# Designing a minibinder against translation initiation factor 2 subunit beta

The binder covers a surface of translation initiation factor 2 subunit beta built from two distant parts of the chain. One is the helical amino-terminal region, with its exposed hydrophobic side chains and the polar loop that follows. The other is a later helix and its adjoining cysteine-containing loop. Nothing here comes from an experiment: all structures and effects on binding are model predictions.

Target sequence: MEYAEMLKEAMHSLPESSFEKQRFEVPKVIGHLQGNITVISNFRQIASTLRREPEHLLKFVLKELATPGSLKPKGLLIGAKVPAIKINEKIRQYAHEYVLCRECGKPDTQLLKEDNLAYLKCTACGTKYPVKGRG

Starting binder sequence: SRKRMIRLFKKAIISANRIYLVYGELSDEELLRNYRKIFRIYFGKADEELIERLSKDILKIFQ

The two are predicted to dock like this:
């Protein structure tokens, strides 16, 4: 009774935009193993779809995987054998933290650097808030 | 308090929508795993029955 009433009250107090389903697809990696190295051929395309610099996405993904790697013309080279599903999870985590607005949930955001601090600016709702730097 | 709990429920709904937008292609089990992870931060580990119930109810809201 108390739980259901509190949940209903919470839902009723939120604007309808909090429940809107927007189409936002995070592309999946395309990659293969090359010896003990994982190669992701579409990494730059993924960054472009997310409207983020490849280097920012790269540093996040490598830090979250705790692996060395570099971005080459043929794609991202990761210095370990990493399953695609694990890499996809980190890219989705990136989108959640650096692409979707924490206030309205929409992906219409810009990553800004001001005085060595990083901010996310949402063009849909106008909010601007600090985010963790590139690490 | 009731007021604080309602505020936490609101944050949970917004956070779950953000998860669903990114992870909505995944199985229900994978979505629930992500919801539980976030909700443990909001409500604390001692409230596992609440976290499980809320995770399932919110999954239904977005389906």
């Amino acid at each position: 009774m108390e739980y259901a009433e509190m949940l209903k009250e919470a839902m009723h107090s939120l604007p309808e935009s909090s429940f809107e389903k927007q189409r936002f697809e995070v592309p999946k990696v395309i990659g293969h193993l090359q010896g003990n190295i994982t190669v992701i051929s579409n990494f730059r395309q993924i960054a472009s779809t997310l409207r983020r610099e490849p280097e920012h996405l790269l540093k996040f993904v490598l830090k979250e995987l705790a692996t060395p790697g570099s971005l080459k013309p043929k794609g991202l080279l990761i210095g370990a054998k990493v399953p695609a599903i694990k890499i996809n999870e980190k890219i989705r985590q990136y989108a959640h933290e650096y692409v979707l607005c924490r206030e309205c949930g929409k992906p219409d955001t810009q990553l800004l650097k001001e005085d060595n601090l990083a901010y996310l600016k949402c063009t849909a709702c106008g909010t601007k808030y600090p985010v963790k730097g590139r690490g | 308090s009731r007021k604080r709990m309602i505020r936490l429920f609101k944050k949970a709904i917004i956070s779950a929508n953000r998860i669903y937008l990114v992870y909505g292609e995944l199985s229900d089990e994978e979505l629930l795993r992500n919801y539980r992870k976030i909700f443990r931060i909001y409500f604390g580990k001692a409230d596992e029955e609440l976290i499980e119930r809320l995770s399932k109810d919110i999954l239904k809201i977005f389906q």

The 63-residue binder meets this surface mainly through its first and third helices. Each step alters the current lead, meaning the best design so far, and is judged against it.

## Step 1

The binder takes two changes, Asn17 to Arg and Arg18 to Ile. Asn17 only grazes target Ser18 and Glu20, whereas Arg18 hydrogen-bonds to the backbone of target His96 and Cys101. Predicted binding is essentially unchanged, and the pair is dropped.

Arg17 bonds to the backbone of target Ser18 and Glu20, while Ile18 rests against target His96, Leu100 and Gly105. Hydrogen bonds gained at one position may offset those lost at the other.

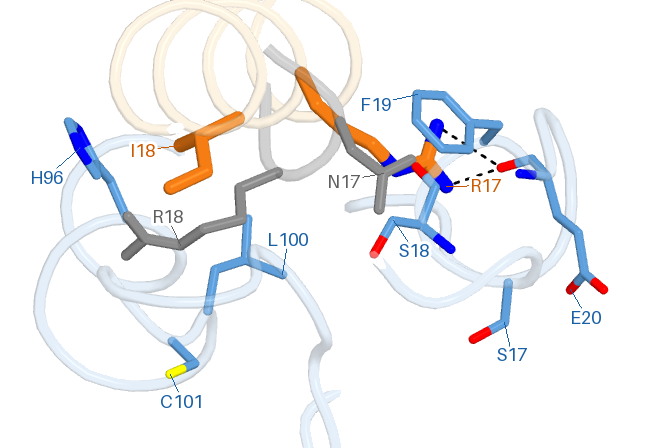
Binder Asn17 to Arg and Arg18 to Ile near target Ser18, Glu20 and His96, with old side chains gray, new ones orange and target residues blue. In every panel, a dashed line is a polar contact in that particular model; a bond that most other predictions lack is treated as absent in the text.

## Step 2

Binder Arg18 to Leu, made alone, replaces the side chain that bonds to target His96 and Cys101. This is predicted to diminish binding. The variant has no reliable placement, but leucine's side chain cannot donate hydrogen bonds, and this time there may be nothing to compensate.

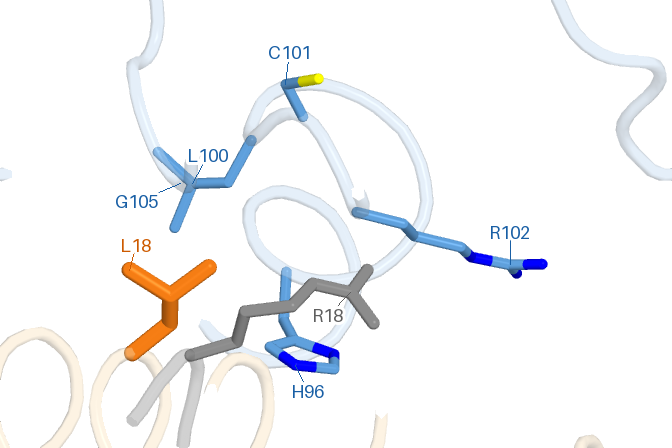
Binder Arg18 to Leu beside target His96, Cys101 and Arg102.

## Step 3

Phe62 to Ser alters the end of the binder's third helix, where the backbone hydrogen-bonds to target Lys21. Modelled binding stays level, so the current lead stands. Ser62 merely brushes that lysine and several contacts shift elsewhere, suggesting that neither the ring nor this bond is essential.

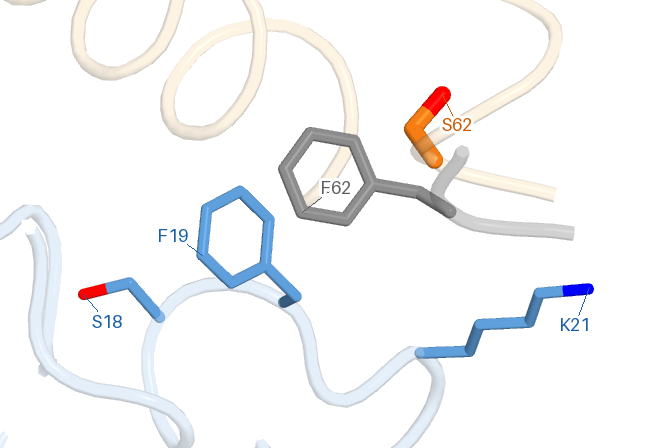
Binder Phe62 to Ser near target Ser18, Phe19 and Lys21.

## Step 4

Met5 to Phe changes a binder residue lying against target Met6. The model predicts diminished binding and gives no dependable arrangement of the complex. A rigid ring may fit this spot less readily than a flexible methionine.

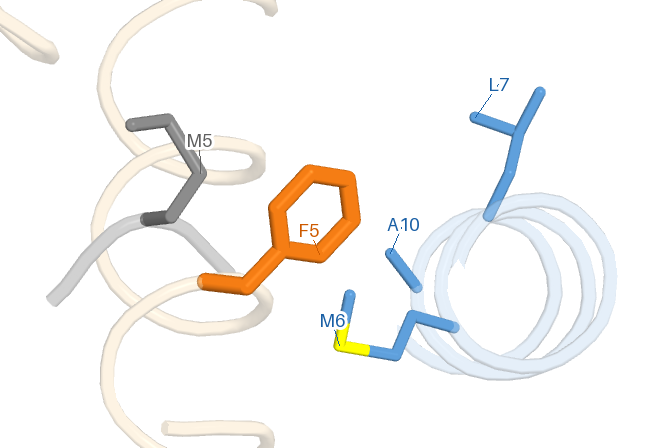
Binder Met5 to Phe with target Met6, Leu7 and Ala10.

## Step 5

Arg18 to Asp reverses the charge of the binder residue that reaches target His96 and Cys101. Binding is predicted to diminish, and the bound geometry is uncertain. Short and negatively charged, aspartate is probably a poor partner for backbone carbonyl oxygens.

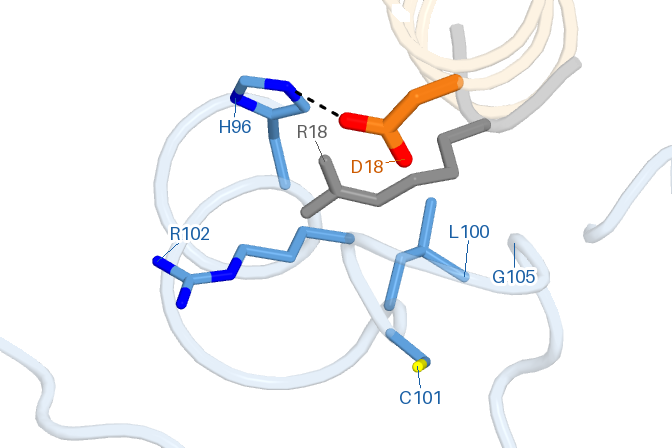
Binder Arg18 to Asp beside target His96, Cys101 and Gly105.

## Step 6

Lys10 to Arg is paired with Gln63 to Ser. Binder Lys10 lies across target Ala10 and Leu14, and the backbone of the terminal Gln63 bonds to target Lys21. Together they leave predicted binding much the same, and neither is kept.

Arg10 retains target Leu14 and forms a salt bridge with target Glu103, while Ser63 has no lasting contact. The gain and loss may cancel, or both may be minor.

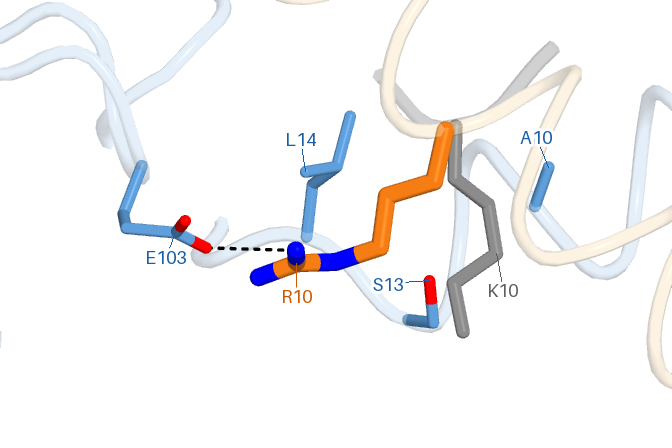
Binder Lys10 to Arg near target Ala10, Leu14 and Glu103.

## Step 7

Leu59 to Ile affects a residue in the binder's third helix with no stable target contact. Predicted binding diminishes. No trustworthy pose is available to explain why, although a beta-branched side chain could disturb the binder's own helix.

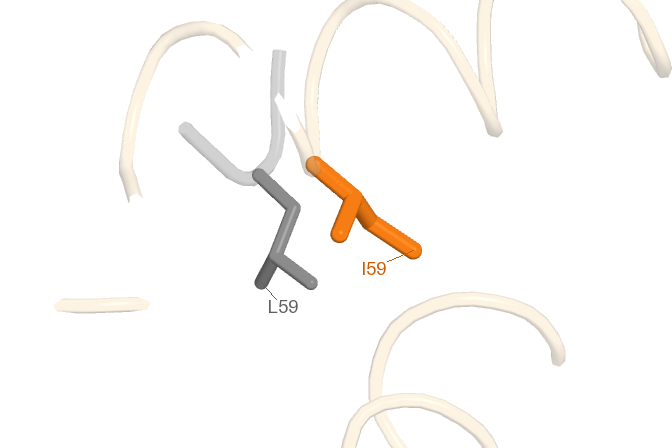
Binder Leu59 to Ile, with no target residue close enough to draw.

## Step 8

The binder receives Phe9 to His and Leu21 to His. Phe9 nestles among target Tyr3, Met6 and Leu7, while Leu21 touches target Gln22. The combination is predicted to diminish binding, and its placement is unresolved. A polar ring may suit the hydrophobic surroundings of position 9 poorly, but the two changes cannot be separated.

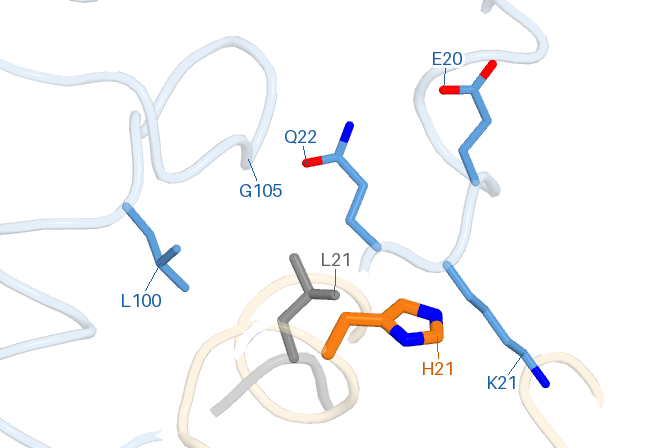
Binder Leu21 to His, overlaid on the earlier design's pose, near target Gln22, Leu100 and Gly105.

## Step 9

Asn17 to Lys accompanies Leu21 to Gln. Binder Asn17 skims target Ser18 and Glu20, and Leu21 leans on target Gln22. The pair is predicted to boost binding, and this variant becomes the current lead.

Lys17 hydrogen-bonds to the backbone of target Ser17 and Cys104. Gln21 makes a backbone-to-backbone bond with target Phe24, touches Leu100 and bonds to the backbone of Gly105. Binder Arg18 loses its bond to target Cys101. Both new residues span the two parts of the site, a plausible benefit of long polar side chains, though neither can be credited alone.

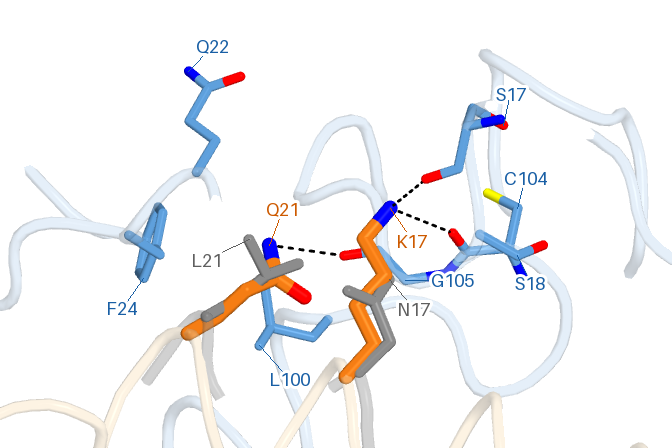
Binder Asn17 to Lys and Leu21 to Gln among target Ser17, Phe24, Cys104 and Gly105.

## Step 10

Ile14 to Val shortens a binder side chain that now contacts target Leu14 and Glu103. Little difference in binding is predicted, and isoleucine stays. Valine keeps only the glutamate contact, so the leucine contact seems dispensable in this design.

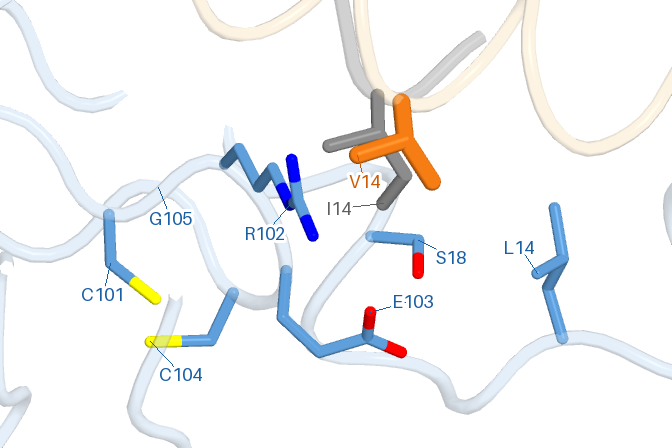
Binder Ile14 to Val near target Leu14, Glu103 and Cys104.

## Step 11

Binder Arg18 to Leu is now made in the current lead, where arginine bonds to the backbone of target His96 and lies against His96 and Arg102. Predicted binding holds steady, and the change is not adopted.

Leu18 touches only target Arg102. The contrast with step 2 suggests that binder Lys17 and Gln21 provide enough anchoring to make the arginine less important.

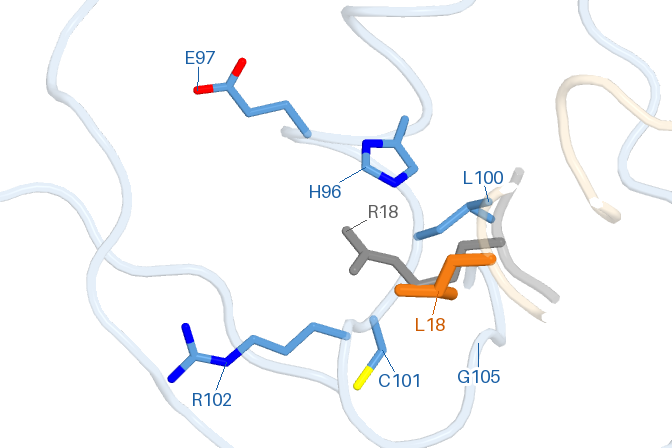
Binder Arg18 to Leu with target His96, Leu100 and Arg102.

## Step 12

Glu25 to Asp shortens a binder loop residue that forms a salt bridge with target Arg92. The model predicts a boost in binding, and Asp25 joins the current lead.

Aspartate pairs with both target Arg23 and Arg92, and the backbones of binder Tyr20 and Gln21 gain hydrogen bonds to that same Arg23. The shorter acid may hold this arginine where the end of the first helix can engage it.

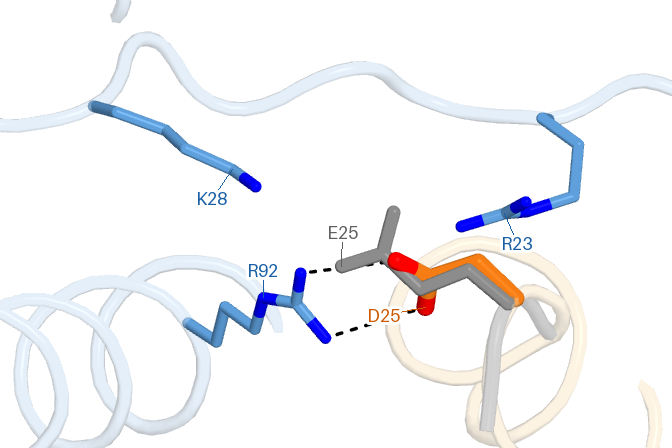
Binder Glu25 to Asp near target Arg23, Lys28 and Arg92.

## Step 13

Lys17 to Arg comes with Ile61 to Leu. Binder Lys17 bonds to the backbone of target Ser17 and Cys104, while Ile61 sits against target Met11 and Phe19. These changes are predicted to diminish binding.

Leu61 keeps the same partners, but Arg17 lacks the bond to target Ser17, and binder Ile14 loses target Glu103. Weaker bridging across the site may be responsible, although the altered shape at position 61 could also contribute.

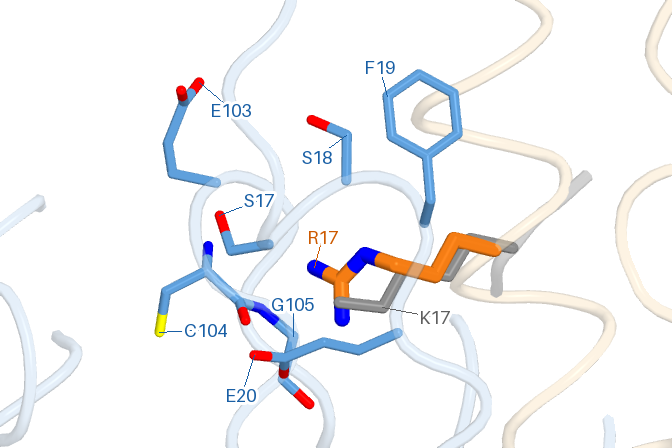
Binder Lys17 to Arg among target Ser17, Ser18 and Cys104.

## Step 14

Binder Ile14 to Val returns with Asp25 in place, the isoleucine still touching target Leu14 and Glu103. This time, predicted binding diminishes. Valine makes only glancing contact with target Leu14, Ser18, Arg102 and Glu103. It held the glutamate in step 10, so the cost of a smaller side chain apparently depends on the surrounding design.

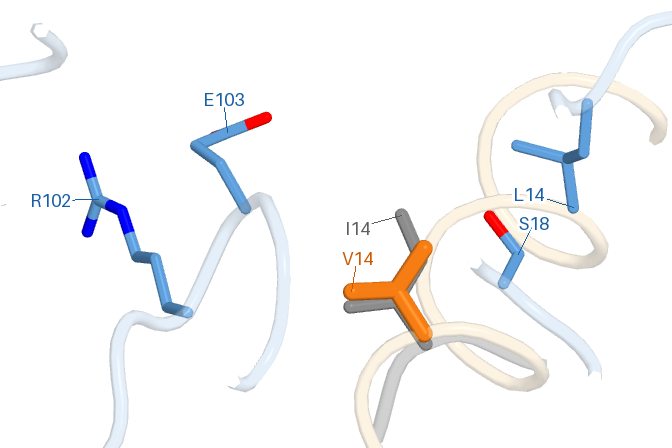
Binder Ile14 to Val with target Leu14, Ser18, Arg102 and Glu103.

## Step 15

Val22 to Gln replaces a binder residue that fits against target Arg92 and His96 and bonds through its backbone to target Arg23. Binding is predicted to diminish sharply, with no credible pose. The space probably suits a compact nonpolar group better than a longer amide that needs hydrogen-bond partners.

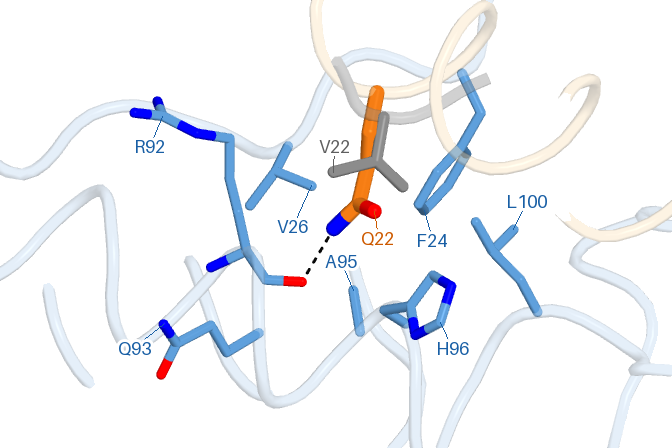
Binder Val22 to Gln among target Phe24, Arg92, His96 and Leu100.

## Step 16

Asp47 to Gln removes a negative charge from a binder loop position with no persistent target contact. It is predicted to boost binding and is carried forward. Gln47 makes no steady contact either, so the interface does not explain the gain. An effect on the binder's own shape or charge is possible.

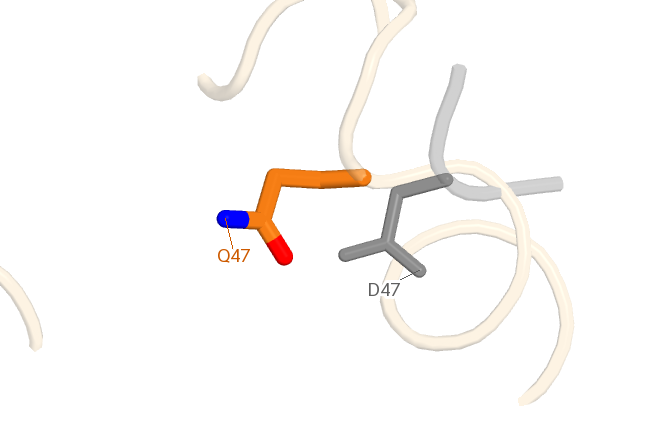
Binder Asp47 to Gln, with no target residue near enough to show.

## Step 17

Ile13 to Trp enlarges the binder side chain seated among target Met11, Leu14 and Phe19. Predicted binding is greatly diminished.

Tryptophan keeps these neighbours and adds a bond to the backbone of target Ser18. However, binder Ile14, Tyr20 and Asp57 lose interactions with target Leu14, Lys21 and Leu7, respectively. The bulky ring seems to fit at the expense of the surrounding interface.

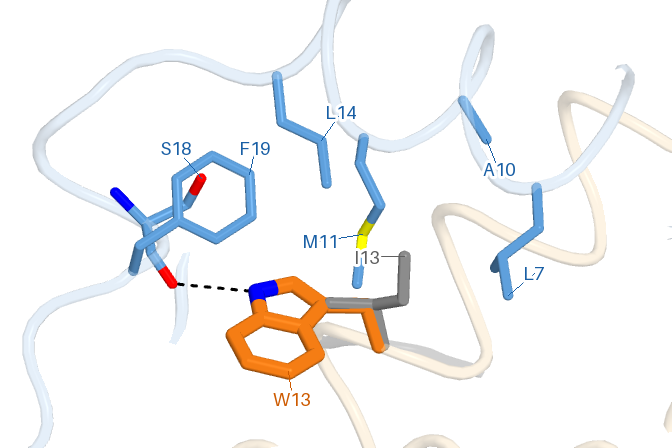
Binder Ile13 to Trp among target Met11, Leu14, Ser18 and Phe19.

## Step 18

Binder Ile13 to Arg puts a charge at the position facing target Met11, Leu14 and Phe19. The change is predicted to diminish binding severely, and no convincing complex emerges. Burying a charge here is probably costly. Together with step 17, this suggests that both size and hydrophobicity matter.

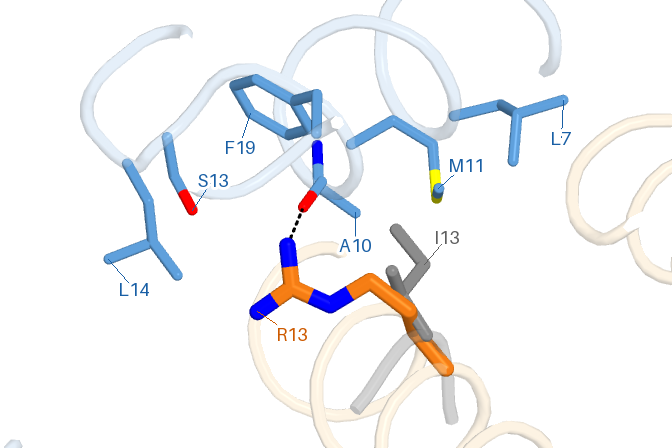
Binder Ile13 to Arg near target Met11, Leu14 and Phe19.

## Step 19

Ile19 to Tyr changes a binder residue that only just reaches target His96. Predicted binding is about the same, so isoleucine remains. Tyrosine engages the histidine just as lightly, and although some contacts shift elsewhere, the position appears peripheral.

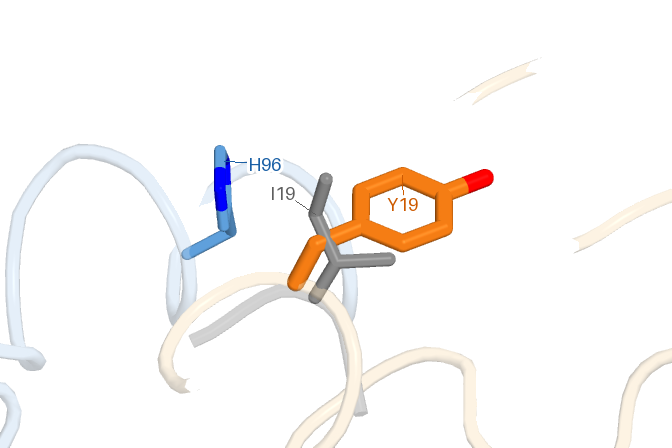
Binder Ile19 to Tyr beside target His96.

## The resulting design

The best design is the lead from step 16, carrying Asn17 to Lys, Leu21 to Gln, Glu25 to Asp and Asp47 to Gln. It is predicted to bind far better than the starting design, and its interface is modelled with confidence.

Final binder sequence: SRKRMIRLFKKAIISAKRIYQVYGDLSDEELLRNYRKIFRIYFGKAQEELIERLSKDILKIFQ

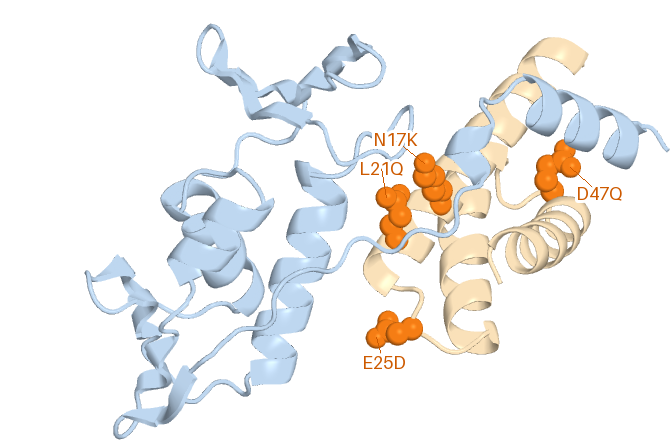
The whole final complex, with the target pale blue, the binder pale orange and side chains that differ from the start as orange spheres.

## What this target wants from a binder

The predictions favor a closely fitted hydrophobic face against the target's amino-terminal region. Binder Met5, Ile6 and Phe9 gather around target Met6, while binder Ile13, Ile14 and Ile61 cover target Met11, Leu14 and Phe19. Position 13 does best with a medium-sized aliphatic side chain, and isoleucine is safer than valine at 14. Binder Leu50, Arg53, Leu54 and Asp57 surround target Tyr3, though their preferences are untested.

Farther along the first helix, the predictions favor polar side chains that reach the target's backbone, particularly Lys17 and Gln21 together. With that pair present, binder Arg18 appears to matter less. Position 22 suits a small nonpolar residue, and position 25 a short acid near target Arg23 and Arg92, although only the Arg92 salt bridge persists in the final model. Glutamine is preferred to aspartate at binder position 47, for reasons that remain unclear.

Above all, the predictions argue against bulk or charge at binder position 13 and a long polar side chain at 22. They also disfavor phenylalanine at 5, aspartate at 18 and isoleucine at 59, each tested only in the starting design.